# Editing a nanobody against a thioredoxin family protein

The target is a thioredoxin family protein from a Betaproteobacteria bacterium.

Target sequence: MPRRSSLNSQASTTSPAMPATACIESAMVVVSCLCAEWCDTCVDYRPGFLALAQKFPDAQFRWIDIEDQADEVGDLEVENFPTIRVTRGSEVLFHGTQLPIHAHLERLLEELFARQGK

Starting nanobody, numbered sequentially along the chain: QVQLVESGGGLVQAGGSLRLSCAASRRDLVDYNMAWFRQAPGKEREFVAKIGAFLGITTYGDSVKGRFTISRDNAEYLVYLQMDSLKPEDTAVYYCAAYSYYGSHRNEDDIDYWGQGTQVTVSS

Structure prediction before any mutation:
């Protein structure tokens, strides 16, 4: 005897129409570094990249290996390493190659967050 | 264009120390990763150590960790390999190498410049 309630669980229309953070504030800022494990500069860059998150606690920092996570990279332009991508929800705030210098990334983020009213 | 010249090789007793130097002919190597490789008779060339162009971060081959130290002096265009606690197994020709900051020491095709090599011989 089929149970309609069990088949109907995946069709729940009670999913939140809008999370509270989306109503009041912009979506969380995500700072992604697109890199490759075979690149020595990427390996060198990663610890300081992740450590920089401590200065920007309102942003999520992500390390994306372009080979291991190719589905996430998709058709994104990755000409050289490191490639930095900063997004808020679906909005792209920055996408481009940076020199592998953490102070340059810190400055970029300070400028982007200043534009966002901080 | 770029020439790398190693020096400081020689004969040393086991347990001893030796410092290799690599002089770059041009200052445009400040943006390059620098590395040391070695090749013992009858063996393939193996990675020894590298130092990164921008952050100065070092990586060592497993057989030399804790005994060897790579460093660089960009103002003098020099790269060093300090070799301590030397073993007979460290006997080899040592090569200085330079490669672009987006390359890999694991792929010798990424090496843009090689030195001529300097002999290190460690006696028992």
């Amino acid at each position: 005897m089929p149970r309609r309630s069990s088949l109907n669980s995946q069709a729940s229309t009670t999913s939140p129409a809008m999370p509270a953070t989306a109503c009041i504030e912009s979506a969380m800022v995500v700072v992604s570094c697109l890199c490759a494990e075979w690149c020595d500069t990427c390996v060198d860059y990663r610890p300081g990249f992740l450590a920089l998150a401590q200065k920007f606690p309102d942003a999520q920092f992500r390390w994306i290996d372009i080979e291991d996570q190719a589905d996430e990279v998709g058709d994104l332009e990755v000409e050289n390493f490191p490639t930095i991508r900063v997004t808020r929800g679906s909005e792209v705030l920055f996408h481009g190659t940076q020199l592998p210098i953490h102070a340059h990334l810190e400055r970029l983020l300070e400028e982007l967050f200043a534009r966002q009213g901080k | 264009q770029v020439q790398l010249v190693e020096s400081g090789g020689g004969l040393v007793q086991a347990g001893g120390s030796l410092r290799l130097s690599c002089a770059a002919s041009r200052r445009d190597l400040v943006d390059y990763n620098m590395a040391w490789f070695r090749q013992a008779p009858g063996k393939e060339r193996e990675f020894v150590a590298k130092i990164g162009a921008f952050l100065g971060i070092t990586t060592y081959g497993d057989s030399v960790k804790g005994r060897f130290t790579i460093s660089r002096d960009n103002a003098e265009y020099l790269v060093y390999l300090q070799m301590d606690s030397l073993k007979p197994e460290d006997t080899a020709v040592y090569y200085c190498a330079a490669y672009s900051y987006y390359g890999s020491h694991r792929n010798e095709d990424d090496i843009d410049y090689w030195g001529q090599g300097t002999q290190v011989t460690v006696s028992s």

Every structure here, and every gain, loss or lack of change, is a computational estimate rather than a measurement.

## 1. N to T at position 33

The binder's N33, in CDR1, only grazed the target's D40 and T41. Replacing it with threonine was computed to be strongly unfavorable, and the starting nanobody remained the working design. The mutant had no reliable pose. Such light contact does not explain so large a loss, though asparagine's longer amide side chain may suit this polar spot.

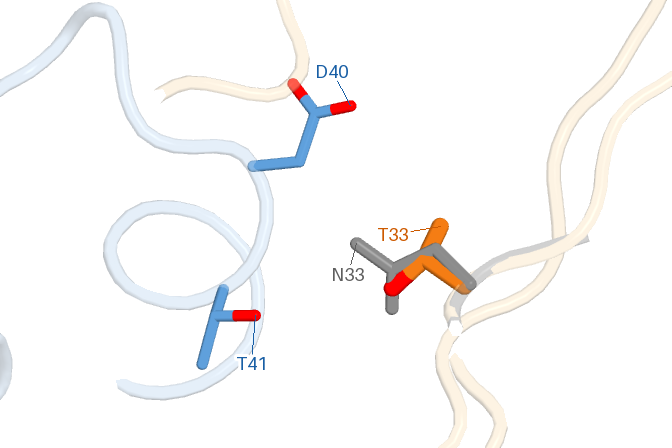
N to T at position 33 near target D40 and T41, with the old side chain gray, the new one orange and target residues blue. Throughout, dashed lines are the polar contacts of just the one model drawn; the text counts only contacts that most of the models share.

## 2. Y to E at position 102

In CDR3, the binder's Y102 rested against N80 in a target loop. Glutamate here was computed to be unfavorable and was dropped. The model could not place this mutant with confidence. A negative charge may be unwelcome so near the target's E79.

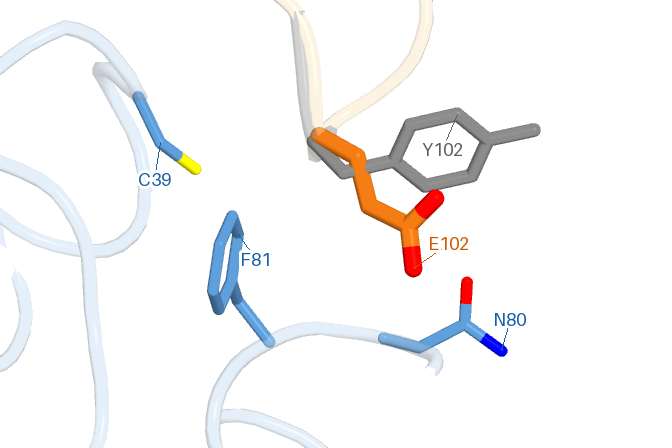
Y to E at position 102, with target C39, N80 and F81.

## 3. Y to F at position 99

The binder's Y99, also in CDR3, lay against the target's D40 and hydrogen-bonded to it. The edit to phenylalanine was computed to be unfavorable, so tyrosine stayed. No dependable pose emerged. Phenylalanine keeps the ring but lacks the hydroxyl, which suggests that the hydrogen bond mattered.

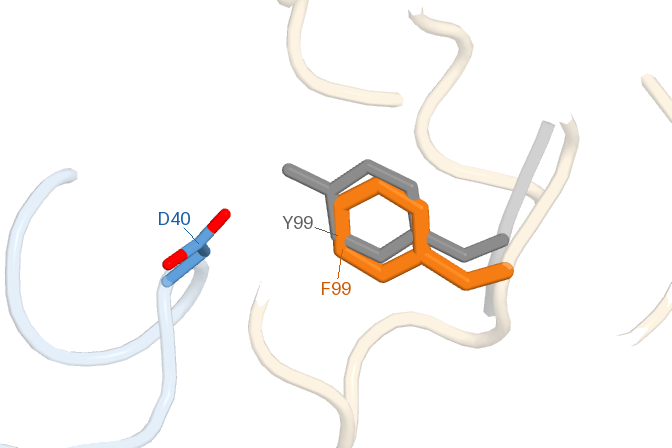
Y to F at position 99, with target D40.

## 4. F to T at position 54

The binder's F54, in CDR2, covered a hydrophobic target loop made of L99, P100 and I101. Threonine was computed to be about neutral, leaving the working design unchanged.

T54 still touched the target's I101 and hydrogen-bonded to the backbone of its P100. Elsewhere, binder N33 bonded to target T41, binder Y101 met target L99, and binder Y102 met target W38. These gains may have offset the missing ring.

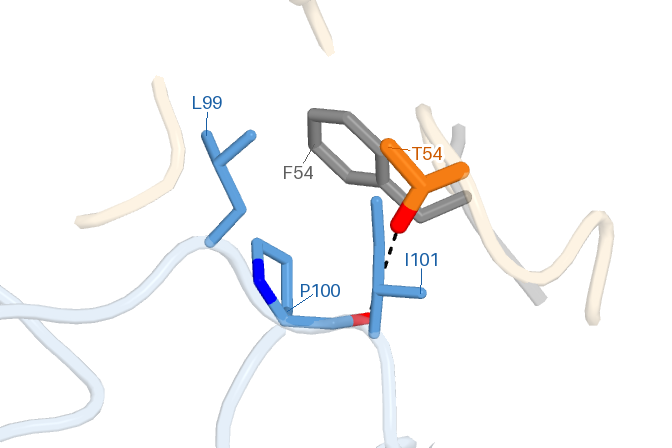
F to T at position 54, with target L99, P100 and I101.

## 5. F to I at position 54

The next mutant put isoleucine in place of the same ring on the target's L99, P100 and I101. It was computed to be unfavorable and was set aside, with its pose uncertain. Hydrophobicity alone seems insufficient here: isoleucine offers neither phenylalanine's broad face nor threonine's hydroxyl.

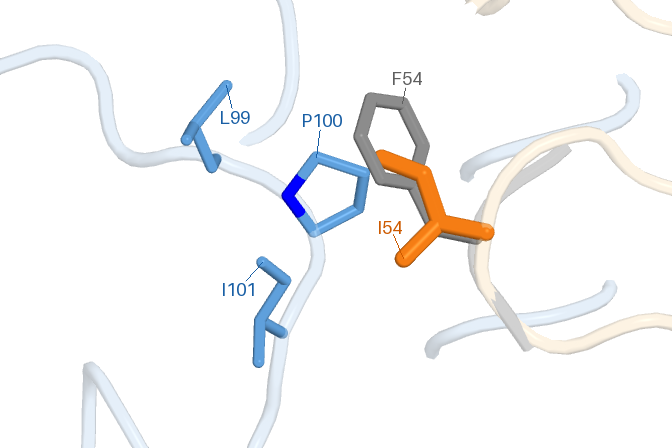
F to I at position 54, with target L99, P100 and I101.

## 6. D to W at position 110

The binder's D110, in CDR3, had no consistent contact with the target. Tryptophan was computed to be favorable, and this mutant became the working design. W110 lay against the target's W38. The large ring probably helped by reaching an aromatic surface that the short, charged aspartate left unused.

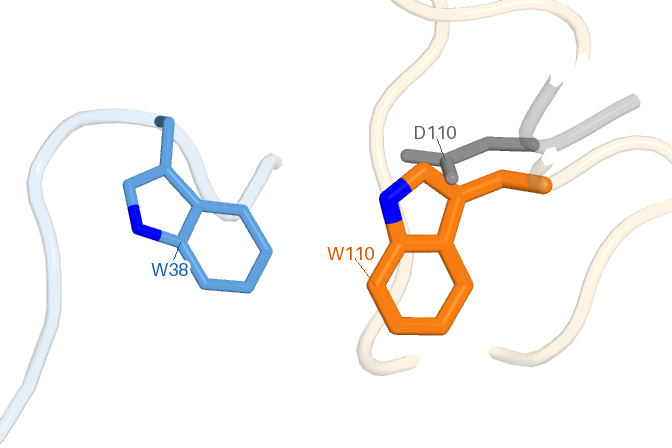
D to W at position 110, with target W38.

## 7. G to D at position 103

The binder's G103, in CDR3, formed a backbone-to-backbone hydrogen bond with the target's D40. Aspartate was computed to be highly unfavorable and was discarded. The mutant yielded no trustworthy pose. The loop may need glycine's backbone freedom, and adding an acid near the target's aspartate could also have hurt.

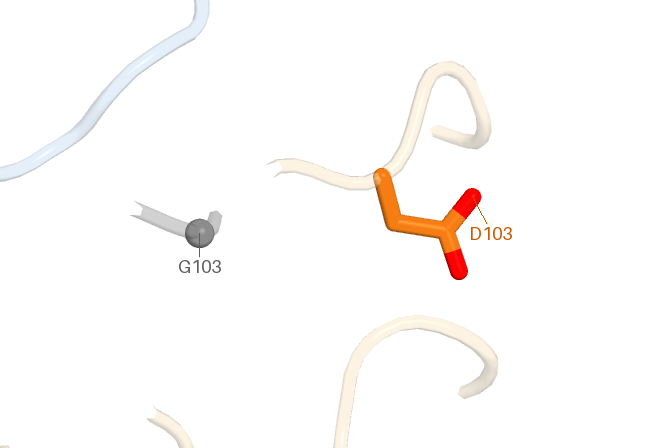
G to D at position 103, with no target residue close enough to be drawn.

## 8. H to Y at position 105

The binder's H105, in CDR3, pressed against the target's D40 and hydrogen-bonded to it through both backbone and side chain. Tyrosine was computed to be unfavorable, and histidine was retained.

Y105 kept the packing and the backbone bond but lost the side-chain bond. Binder S104 switched its hydrogen bond from the target's W38 backbone to D40, and binder R106 formed a salt bridge with that aspartate. The rearrangement apparently could not replace histidine's compact fit.

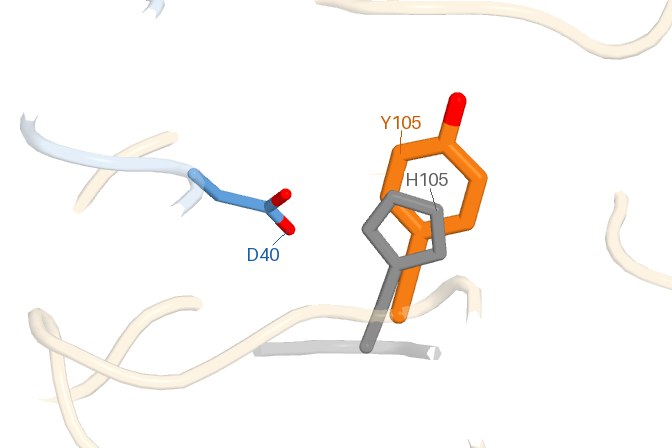
H to Y at position 105, with target D40.

## 9. K to M at position 50

In CDR2, the binder's K50 made a salt bridge with D44 on a target helix. Methionine was computed to be very unfavorable, so lysine stayed. No convincing pose was found. Methionine is similar in length but uncharged, which points to the positive charge as the important feature beside this acidic helix.

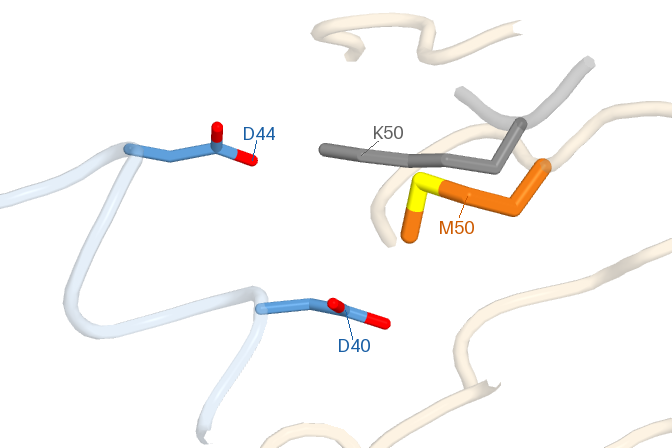
K to M at position 50, with target D40 and D44.

## 10. Y to K at position 101

The binder's Y101, in CDR3, touched the target's T41 and P100, while its backbone hydrogen-bonded to that threonine. The computed effect of lysine was roughly neutral, and it was not adopted. K101 preserved the backbone bond but lost the packing, suggesting that tyrosine's ring had been adding little overall.

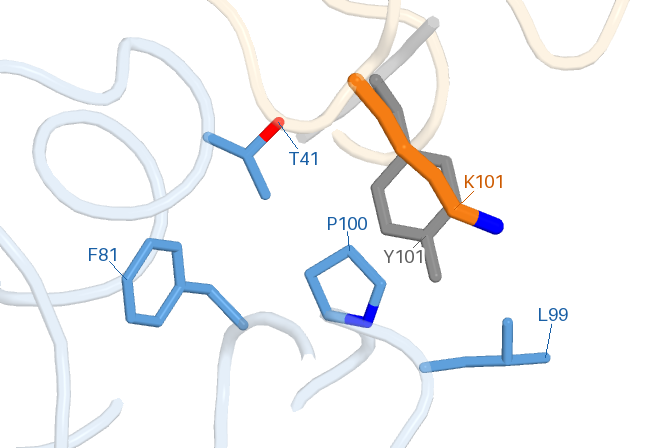
Y to K at position 101, with target T41, F81, L99 and P100.

## 11. R to M at position 106

In the working design, the binder's R106 hydrogen-bonded from CDR3 to the backbone of the target's E37. The edit to methionine was computed to be strongly unfavorable and was not kept. The binder's placement became uncertain. Methionine probably fell short because it lacks arginine's hydrogen-bond donors and its attraction to the nearby acidic residues.

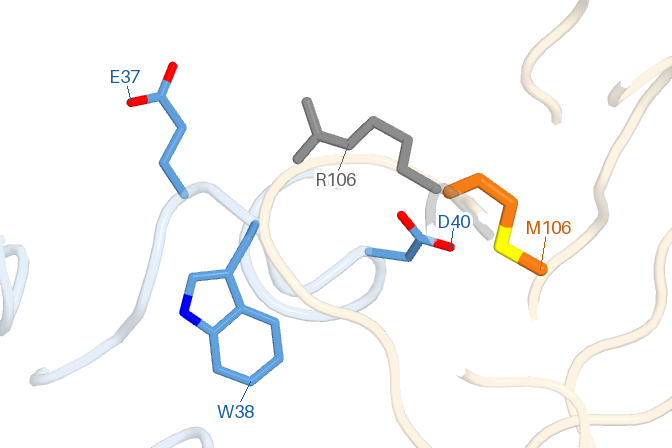
R to M at position 106, with target E37, W38 and D40.

## 12. I to T at position 57

The binder's I57, in CDR2, sat against the target's D44. Threonine was computed to be favorable and joined W110 in the working design. T57 touched the same aspartate without a new hydrogen bond, so the contacts do not explain the gain. A smaller, more polar side chain may simply be a better neighbor for a carboxylate.

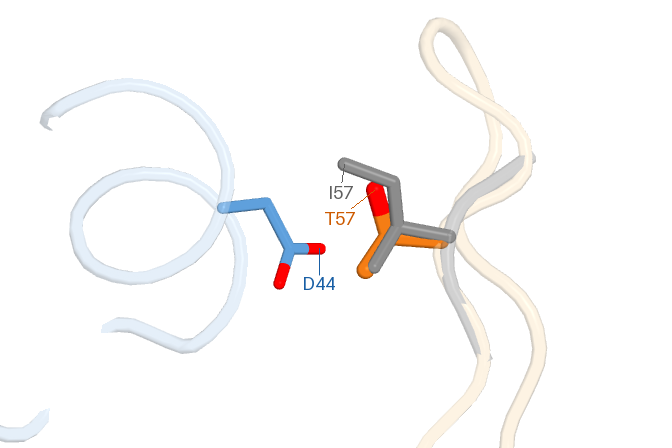
I to T at position 57, with target D44.

## 13. N to S at position 33

This mutant returned to the binder's N33 and its faint contact with the target's D40 and T41. Serine was computed to be strongly unfavorable, so asparagine stayed. Again no reliable pose emerged. With both short hydroxyl side chains faring badly, the reach or shape of the amide seemed to matter, perhaps in supporting the neighboring binder loops.

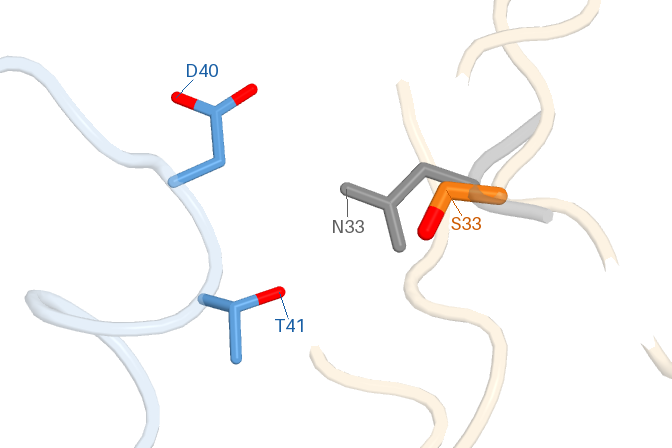
N to S at position 33, with target D40 and T41.

## 14. Y to L at position 101

The binder's Y101 still lay on the target's T41 and P100, with a backbone bond to the former. Leucine was computed to be favorable and was carried forward.

L101 kept all of these contacts, leaving the reason uncertain. A compact hydrophobic side chain may fit here more comfortably than bulky tyrosine, while providing the packing that lysine gave up.

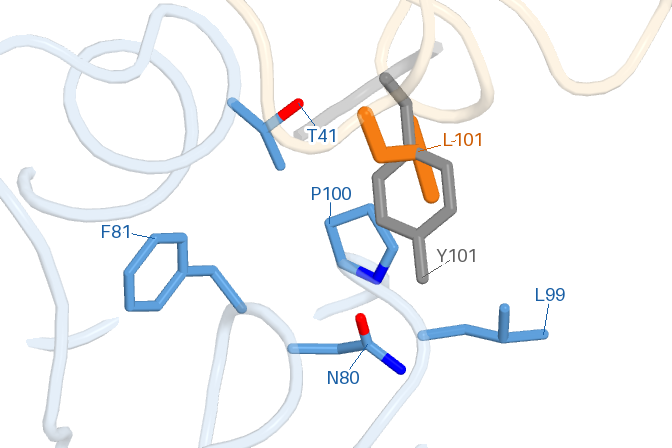
Y to L at position 101, with target T41, N80, F81, L99 and P100.

## 15. W to D at position 110

This edit restored the original aspartate in place of the binder's W110, which leaned on the target's W38. The reversal was computed to be about neutral, and the working design kept tryptophan.

D110 made no steady contact, and binder S104 also lost its packing against target W38. The contacts do not explain why this cost so little. Tryptophan's earlier benefit may have mattered less once T57 and L101 were in the binder.

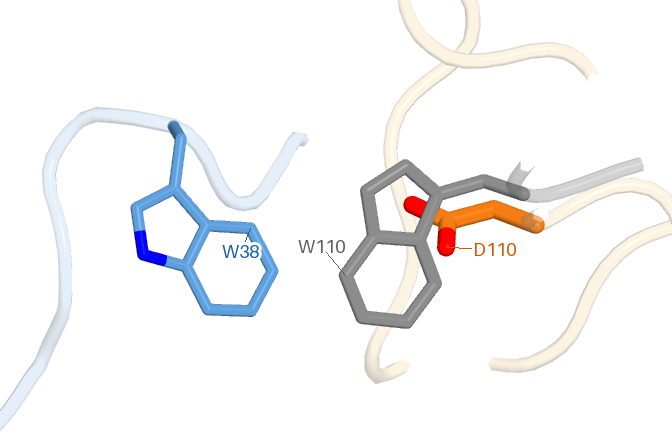
W to D at position 110, with target W38.

## 16. L to Y at position 55

The binder's L55, in CDR2, nestled against the target's helical residues D44 and H102. Tyrosine was computed to be unfavorable, and leucine remained.

Y55 left D44, lay against the target's I101 and H102, and hydrogen-bonded to the latter's backbone. Binder R106 regained a bond to the target's E37 backbone, but binder F54 lost touch with target L99. The larger ring may have disturbed how CDR2 sat, outweighing the added bonds.

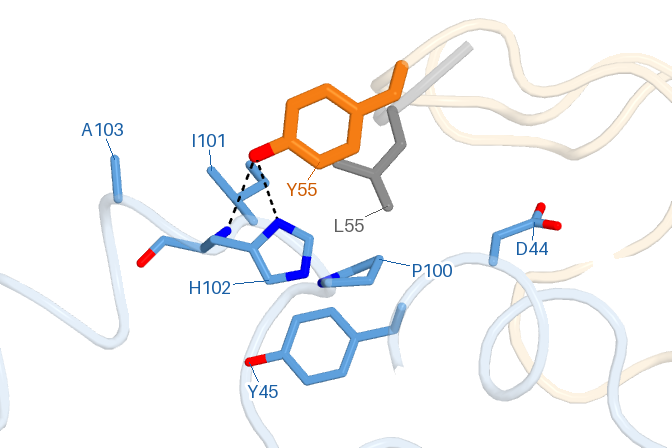
L to Y at position 55, with target D44, Y45, P100, I101, H102 and A103.

## 17. N to D at position 107

The binder's N107, in CDR3, made no lasting contact with the target. Aspartate was computed to make little difference and was not taken up. D107 found no steady partner either, so the charge probably lay too far from the interface to matter.

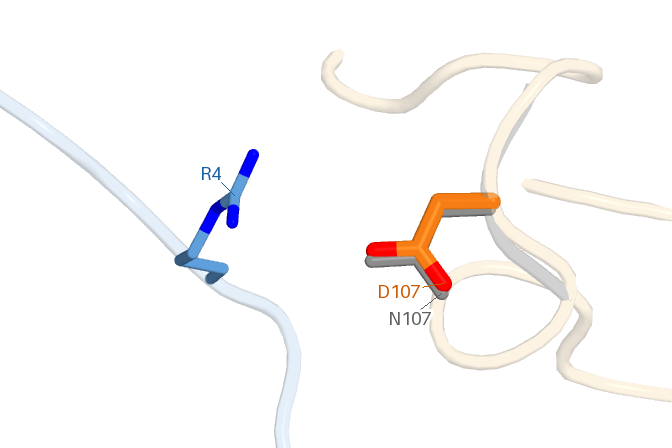
N to D at position 107, with target R4.

## 18. Y to N at position 102

By now the binder's Y102 rested on both N80 and F81 of the target. Asparagine was computed to be favorable and entered the working design.

N102 kept that packing and added hydrogen bonds to the target's N80 and the backbone of its F81. Binder N33 also bonded to target T41, and binder R106 to the backbone of target W38. A short, neutral amide can both donate and accept hydrogen bonds, which probably suited this loop better than tyrosine's ring or glutamate's charge.

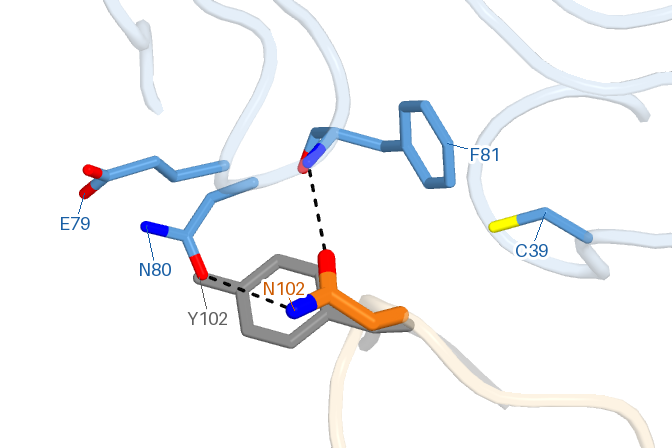
Y to N at position 102, with target C39, E79, N80 and F81.

## What the predictions favor against this target

The best design combined four edits: I to T at position 57, Y to L at position 101, Y to N at position 102 and D to W at position 110. It was computed to be far more favorable than the starting nanobody, with a confidently predicted interface.

Final sequence: QVQLVESGGGLVQAGGSLRLSCAASRRDLVDYNMAWFRQAPGKEREFVAKIGAFLGTTTYGDSVKGRFTISRDNAEYLVYLQMDSLKPEDTAVYYCAAYSLNGSHRNEDWIDYWGQGTQVTVSS

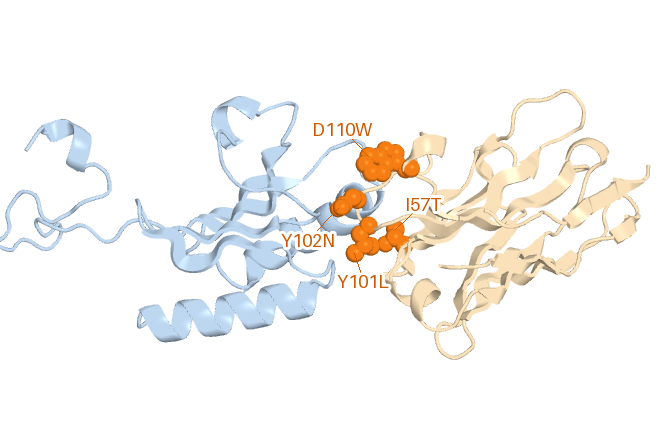
The final complex, with the target pale blue, the binder pale orange and side chains that differ from the start as orange spheres.

The predictions favor a binder built around the target's acidic helix. Target D40 is best met by the binder's Y99 hydroxyl, H105 and the backbone of G103. Target D44 calls for a positive charge at binder position 50, with small, polar T57 alongside. Target T41 takes hydrogen bonds from binder N33 and the backbone of binder L101, whose compact hydrophobic side chain also reaches target P100.

Around that center, binder F54 covers the target's L99, P100 and I101, though threonine does about as well. Binder L55 fits against target D44, Y45 and H102, and the target's N80 and F81 favor a neutral amide at binder position 102. The backbone around target E37 and W38 takes hydrogen bonds from binder S104 and R106. Binder W110 adds aromatic contact with that tryptophan but appears dispensable in the later design.

In the binder, the predictions argue against removing the charge at 50 or 106, adding an acid at 102 or 103, dropping the hydroxyl at 99, or shortening N33. They also disfavor isoleucine at 54 and tyrosine at 55 or 105.